Nanobody design against PRTRC system protein C: a review of the interface, step by step

The surface covered by this binder belongs to PRTRC system protein C, from Halieaceae. It is a mixed patch: strand residues supply exposed backbone and greasy side chains, and the surrounding loops and strand ends carry both acidic and basic groups. The binder is a nanobody, which meets the patch with its second and third binding loops (CDR2 and CDR3) and with framework residues next to them. Every structure and every outcome described here was computed, and none was measured in a laboratory.

The target sequence is: MAKQLQRVFVAGRLRIEDEHPRLDAEAAWKRMSSRYPHLRRAIVHDGTVRGGVLEIPLETPPAKTNG
The starting nanobody is: QVQLVESGGGLVQAGGSLRLACIASGRGIGDLDVAWFRQAPGKEREFVAAIKLIHGSKYYGESVKGRFTISRDNAKNTVYLQMNRLKPEDTAVYFCAARRSNDYIGVEPEDFDFWGQGTQVTVSS

Numbering runs sequentially along each chain. In the starting model, the stretch from Lys58 to Glu62 of the binder lay along target residues Asp46 to Arg50, with backbone hydrogen bonds from Lys58, Tyr60 and Glu62. Tyr59 rested on target Gly47 and Leu54, and framework Phe47 on target Val49. Glu62 formed a salt bridge with target Arg50, and the Lys65 side chain bonded to the backbone of target Asp46. His55 sat against target Asp24. In CDR3, Asp103 paired with target Arg22, Tyr104 touched target Gln4, and Ile105 and Val107 covered target Leu5 along with Leu54 and Val49 respectively.

The first step changed Val107 to Ile, in CDR3. The edit was classed as affinity-neutral by prediction, and the best design so far stayed as it was. Val107 had rested against target Leu5 and Val49, and Ile107 did the same. The likely reason is that one extra carbon adds little where a branched, nonpolar side chain already fills the role.

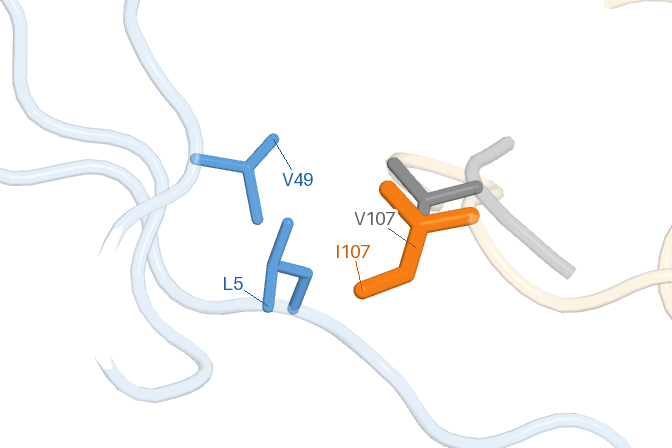
Val107 to Ile, with the old side chain in gray, the new one in orange and target Leu5 and Val49 in blue. Only one of the repeated predictions is pictured each time, with dashes for its possible hydrogen bonds; a bond that most other predictions lack is treated as absent in the text.

The second step paired Lys58 to Tyr, in CDR2, with Asp103 to Glu, in CDR3. Predicted binding with the two edits worsened, and neither was kept. Lys58 had lain against target Asp46 and shared a backbone hydrogen bond with target Gly47, while Asp103 had held its salt bridge with target Arg22. The model of the variant did not settle on a dependable pose, so its new contacts cannot be described. Glu keeps the charge of Asp, whereas Tyr gives up the positive charge beside target Asp46; that may have mattered, but the pair does not show which edit did the harm.

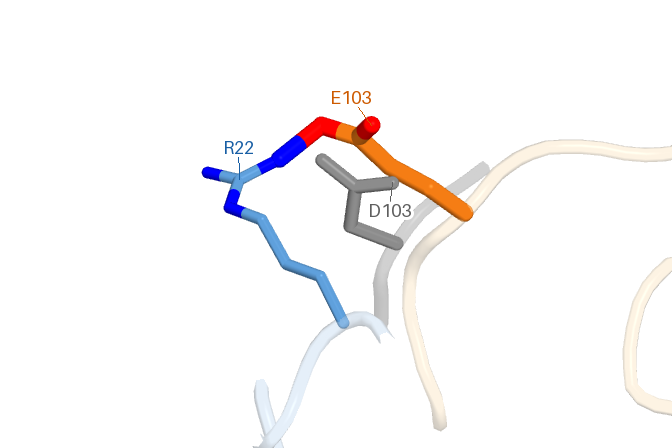
Asp103 to Glu, drawn with target Arg22.

The third step changed two CDR3 neighbors, Asp103 to Tyr and Tyr104 to Lys. In simulations of the complex, this variant was predicted to bind more favorably than the best design so far, and it was carried forward. The salt bridge from Asp103 to target Arg22 was gone, and Tyr103 instead lay against target Pro21 and Arg22. At 104, the contact of Tyr with target Gln4 gave way to one between Lys and target Ala2. A broad aromatic ring probably suits a proline beside an arginine side chain, but the gain belongs to the pair.

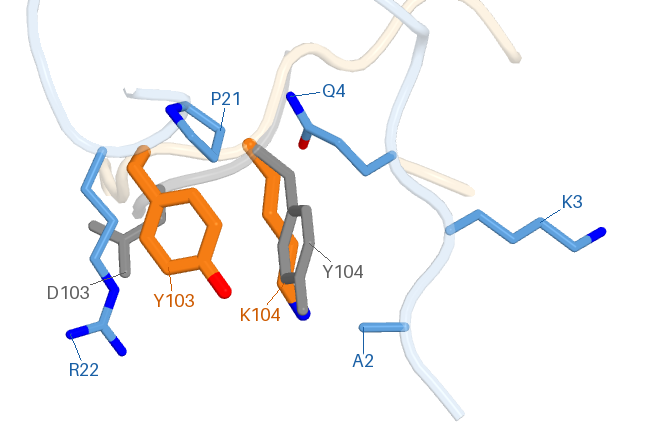
Asp103 to Tyr and Tyr104 to Lys, drawn with target Ala2, Lys3, Gln4, Pro21 and Arg22.

The fourth step made a single edit, Lys104 to Asp. It was classed as affinity-reducing by prediction, and Lys104 stayed. The long Lys had rested on target Ala2; Asp104 made only slight contact with target Gln4. The shorter side chain probably cannot cover this end of the target as well.

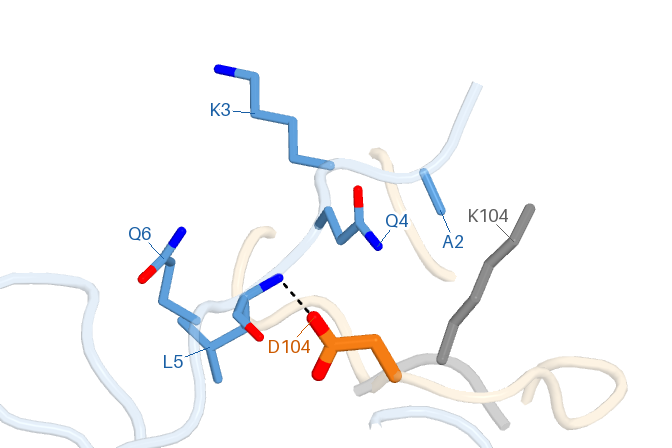
Lys104 to Asp, drawn with target Ala2, Lys3, Gln4, Leu5 and Gln6.

The fifth step combined Lys58 to His with Lys104 to Leu. Predicted binding worsened by a large margin, and the edits were dropped. The modelled contacts do not explain this. His58 kept the backbone bond to target Gly47 and still touched target Asp46, now with a hydrogen bond as well. Leu104 still covered target Ala2, and Ile105 even gained contacts with target Gln4, Leu5 and Arg7.

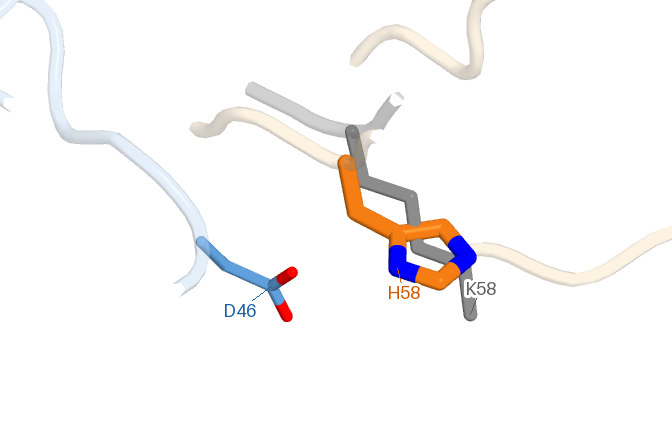
Lys58 to His, drawn with target Asp46.

The sixth step combined Tyr59 to Leu, in CDR2, with the same Lys104 to Leu. In simulations, the variant was predicted to bind far less favorably than the best design so far, which was retained. Tyr59 had rested on target Gly47 and Leu54, but no trustworthy pose emerged for the variant. Leu is nonpolar yet lacks the flat ring and hydroxyl of Tyr, a plausible source of trouble, though the two edits were not separated here.

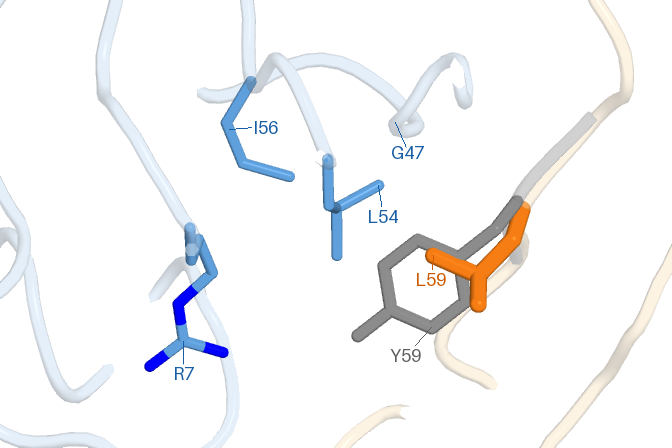
Tyr59 to Leu, drawn with target Arg7, Gly47, Leu54 and Ile56.

The seventh step changed Ile105, near the middle of CDR3, to Phe. The prediction classed it as affinity-neutral, so the best design so far did not change. Ile105 had covered target Leu5 and Leu54; Phe105 covered both and also reached target Arg7. The wider ring apparently fits here, but its added contact brought no predicted benefit.

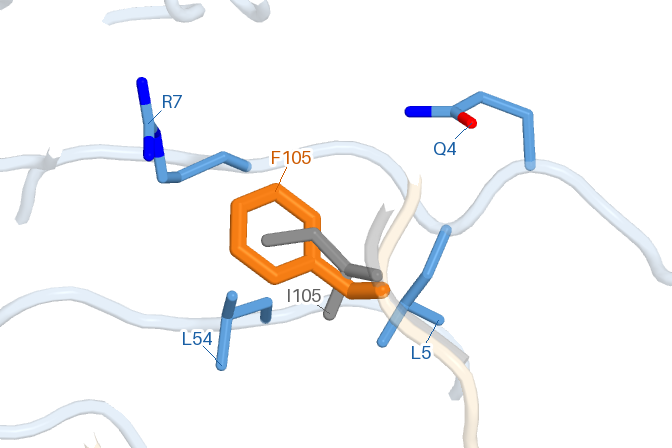
Ile105 to Phe, drawn with target Gln4, Leu5, Arg7 and Leu54.

The eighth step replaced two CDR2 neighbors, Lys58 to Pro and Tyr59 to Leu. Binding was predicted to be far worse, and both edits were rejected. They altered the residues facing target Asp46, Gly47 and Leu54, and the variant had no reliable pose. Proline has no backbone N-H to offer, which may have disturbed the pairing with target Gly47, but Tyr59 was changed at the same time.

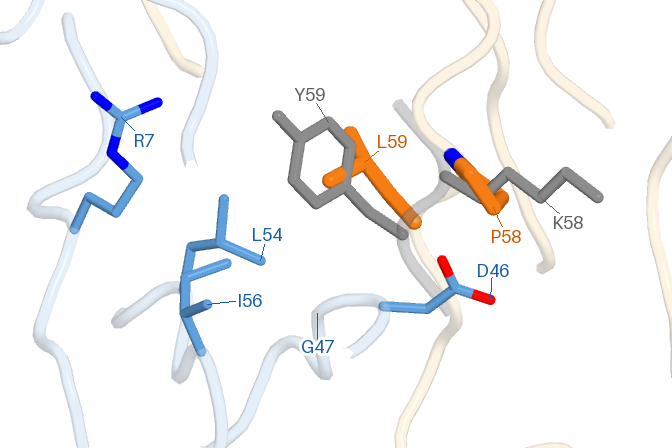
Lys58 to Pro and Tyr59 to Leu, with the variant laid onto the earlier design's pose and target Arg7, Asp46, Gly47, Leu54 and Ile56 drawn.

The ninth step joined Lys58 to Gly with Ile105 to Leu. The simulated variant was predicted to bind far less favorably than the best design so far, which again stood. Gly removes the whole side chain that had met target Asp46, while Leu105 is close in size and character to the Ile that covered target Leu5 and Leu54. That makes Gly58 the likelier culprit, but without a dependable pose or a separate test this remains a guess.

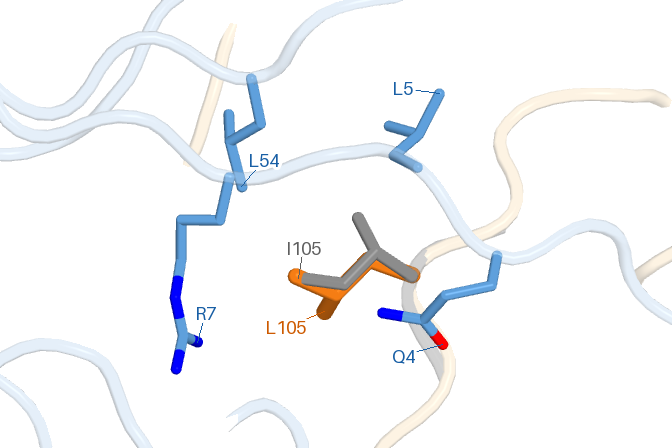
Ile105 to Leu, drawn with target Gln4, Leu5, Arg7 and Leu54.

The tenth step changed Ser57 to Tyr and Tyr59 to Leu, both in CDR2. The pair was classed as strongly affinity-reducing by prediction and was not adopted. Ser57 had made only slight contact with target Asp24, so little was given up there, whereas Tyr59 had covered target Gly47 and Leu54. The variant's pose was again unreliable. Losing the aromatic ring at 59 may be to blame, but a bulky Tyr57 could also have interfered.

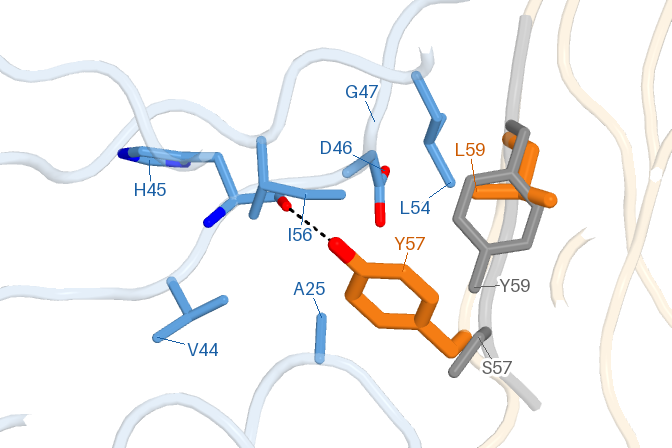
Ser57 to Tyr and Tyr59 to Leu, drawn with target Ala25, Val44, His45, Asp46, Gly47, Leu54 and Ile56.

The eleventh step changed Tyr59 to Phe and Tyr103 to Phe. Predicted binding worsened, and both tyrosines were kept. Phe59 still lay on target Gly47 and Leu54, and Phe103 on target Pro21 and Arg22. Ile105 gained a backbone bond with target Leu5, and Asp111 a contact with target Ala2. Each edit removes only a hydroxyl, so losing one or both of these polar groups is the natural suspect, though the listed contacts do not show what they were doing.

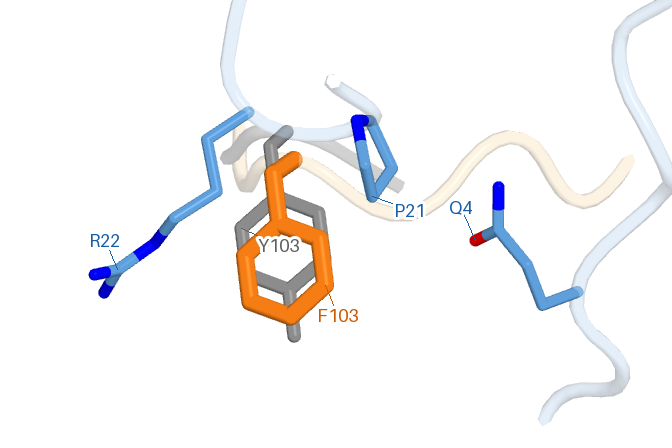
Tyr103 to Phe, drawn with target Gln4, Pro21 and Arg22.

The twelfth step changed Ser57 to Glu. In simulations, this variant was predicted to bind more favorably than the best design so far and took its place. Where Ser57 had made only slight contact with target Asp24, Glu57 formed a salt bridge with target Arg7, touched target Asp24 and Ala25, and used its side chain to bond to the backbone of Ala25. The gain probably comes from a longer, negatively charged side chain reaching a positively charged partner.

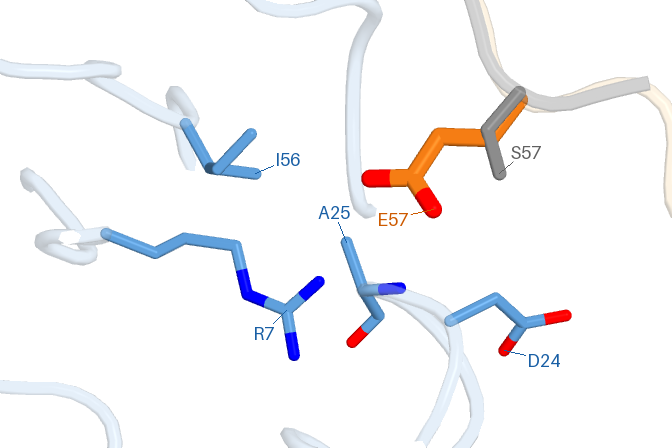
Ser57 to Glu, drawn with target Arg7, Asp24, Ala25 and Ile56.

The thirteenth step changed Ile29 to Ser, in CDR1. It was classed as affinity-enhancing by prediction and became part of the best design so far. Neither side chain had a steady contact with the target, and the one recorded change elsewhere was the loss of a hydrogen bond between Lys65 and target Thr48. The contacts therefore do not account for the gain.

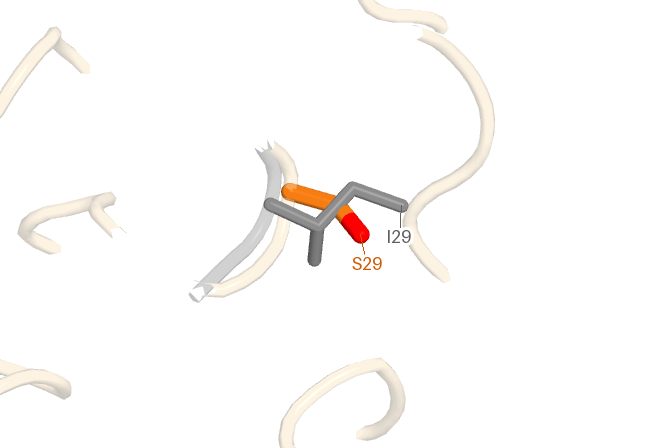
Ile29 to Ser, with no target residue close enough to be drawn.

The fourteenth step paired Gly28 to Thr, in CDR1, with Asp111 to Asn, in CDR3. Predicted binding held, and the design was left unchanged. Position 28 had no steady target contact before or after. Asp111 had only brushed target Ala2, and Asn111 brushed Ala2 and Lys3. Edits at such a thin margin of the interface probably have little to act on.

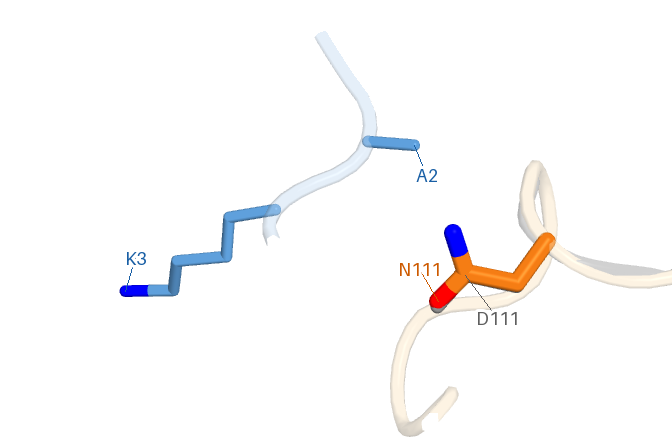
Asp111 to Asn, drawn with target Ala2 and Lys3.

The fifteenth step changed Tyr59 to Arg, alone. The simulated complex was predicted to be far less favorable than that of the best design so far, so Tyr59 stayed. The ring over target Gly47 and Leu54 was replaced by a long, charged chain, and no dependable pose resulted. A positive charge is probably a poor match for nonpolar Leu54.

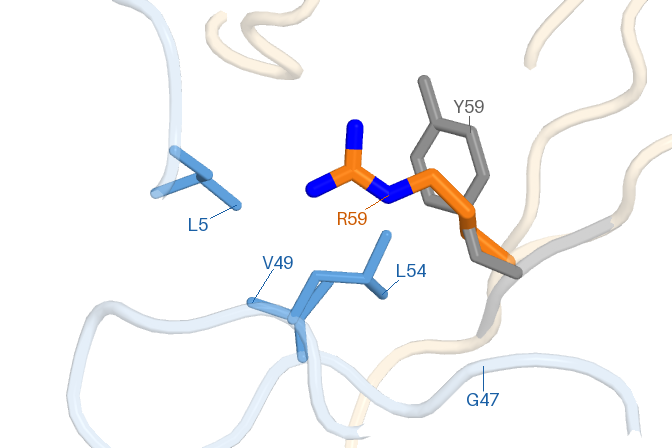
Tyr59 to Arg, with the variant laid onto the earlier design's pose and target Leu5, Gly47, Val49 and Leu54 drawn.

The sixteenth step changed Lys104 to Leu, this time by itself. The edit was classed as affinity-neutral by prediction, and Lys104 was retained. In the current model Lys104 rested on target Gln4, and Leu104 did likewise. The contact seems to need some side-chain length more than a positive charge.

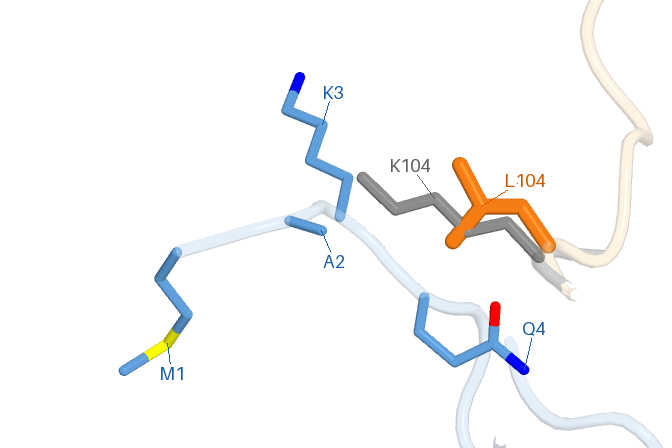
Lys104 to Leu, drawn with target Met1, Ala2, Lys3 and Gln4.

The seventeenth step changed Tyr59 to Glu. Predicted binding worsened greatly, and the edit was discarded. As with Arg, the aromatic side chain over target Gly47 and Leu54 was replaced by a charged one, and the pose could not be trusted. Since the two carry opposite charges, the shared problem is more likely the loss of the ring, or charge as such, than the sign of the charge.

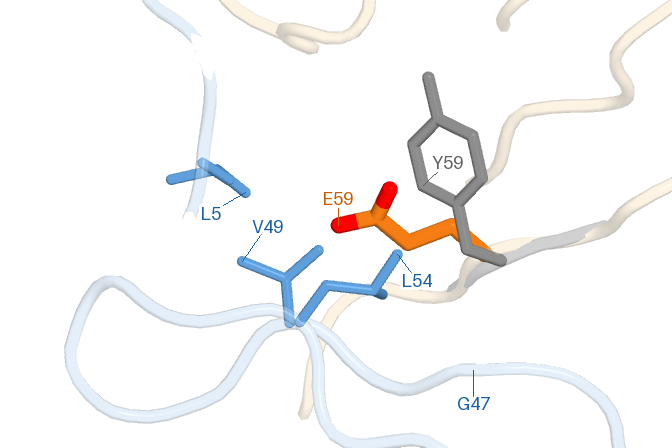
Tyr59 to Glu, with the variant laid onto the earlier design's pose and target Leu5, Gly47, Val49 and Leu54 drawn.

The eighteenth step combined Glu57 to Ser with Lys104 to Asp. In simulations, the variant was predicted to bind far less favorably than the best design so far, which stayed in place. Ser57 lost the salt bridge with target Arg7 and the bond to the backbone of Ala25, keeping only slight contact with Asp24 and Ala25. Asp104 formed a hydrogen bond with target Gln4, but Tyr59 lost its contact with target Gly47 and the Ile105 backbone its bond to target Gln4. The missing charge pair probably contributed, though its share cannot be separated from that of Asp104.

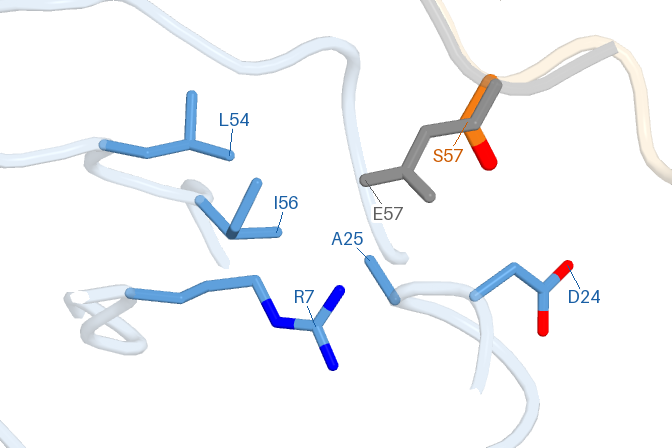
Glu57 to Ser, drawn with target Arg7, Asp24, Ala25, Leu54 and Ile56.

The nineteenth step changed Leu53 to Trp, in CDR2, and Gly106 to Tyr, in CDR3. The pair was classed as affinity-reducing by prediction and was not taken up. None of the four side chains had a steady contact with the target, so the contacts offer no explanation. Two bulky aromatics may have disturbed the loops themselves, but that is conjecture.

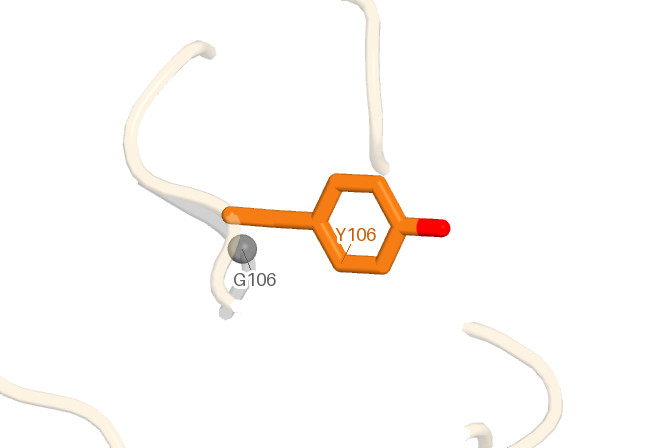
Gly106 to Tyr, with no target residue close enough to be drawn.

The best design overall was therefore the one reached at the thirteenth step. It differs from the start by Ile29 to Ser, Ser57 to Glu, Asp103 to Tyr and Tyr104 to Lys, and its predicted binding is far better than that of the starting nanobody, with a confidently modelled interface.

The final sequence is: QVQLVESGGGLVQAGGSLRLACIASGRGSGDLDVAWFRQAPGKEREFVAAIKLIHGEKYYGESVKGRFTISRDNAKNTVYLQMNRLKPEDTAVYFCAARRSNYKIGVEPEDFDFWGQGTQVTVSS

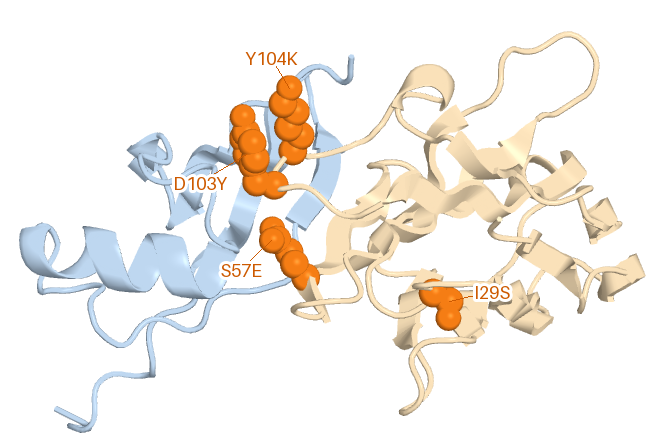
The whole final complex, with the target in pale blue, the binder in pale orange and the side chains that differ from the start as orange spheres.

For this target, the predictions favor keeping the backbone pairing along target Asp46 to Val49 and building around it. At 59 they favor Tyr over target Gly47 and Leu54: Arg and Glu were each predicted to be far worse alone, Leu was far worse in every pair that held it, and Phe came out worse alongside a second edit. At 57 they favor Glu, which can reach target Arg7. Lys58, facing target Asp46, is best left alone, since all four replacements came with predicted losses, though never as single edits. At 103, a Tyr against target Pro21 and Arg22 belongs to the best design, but its own share of the gain was never isolated. At 104, Lys and Leu look interchangeable when nothing else changes, while the short, acidic Asp is to be avoided. Positions 105 and 107, over target Leu5, call for nonpolar side chains: Phe at 105 and Ile at 107 were tolerated without gain. Away from the contacts, Ser at 29 is favored for reasons the model does not reveal, and large aromatics at 53 and 106 together are better avoided.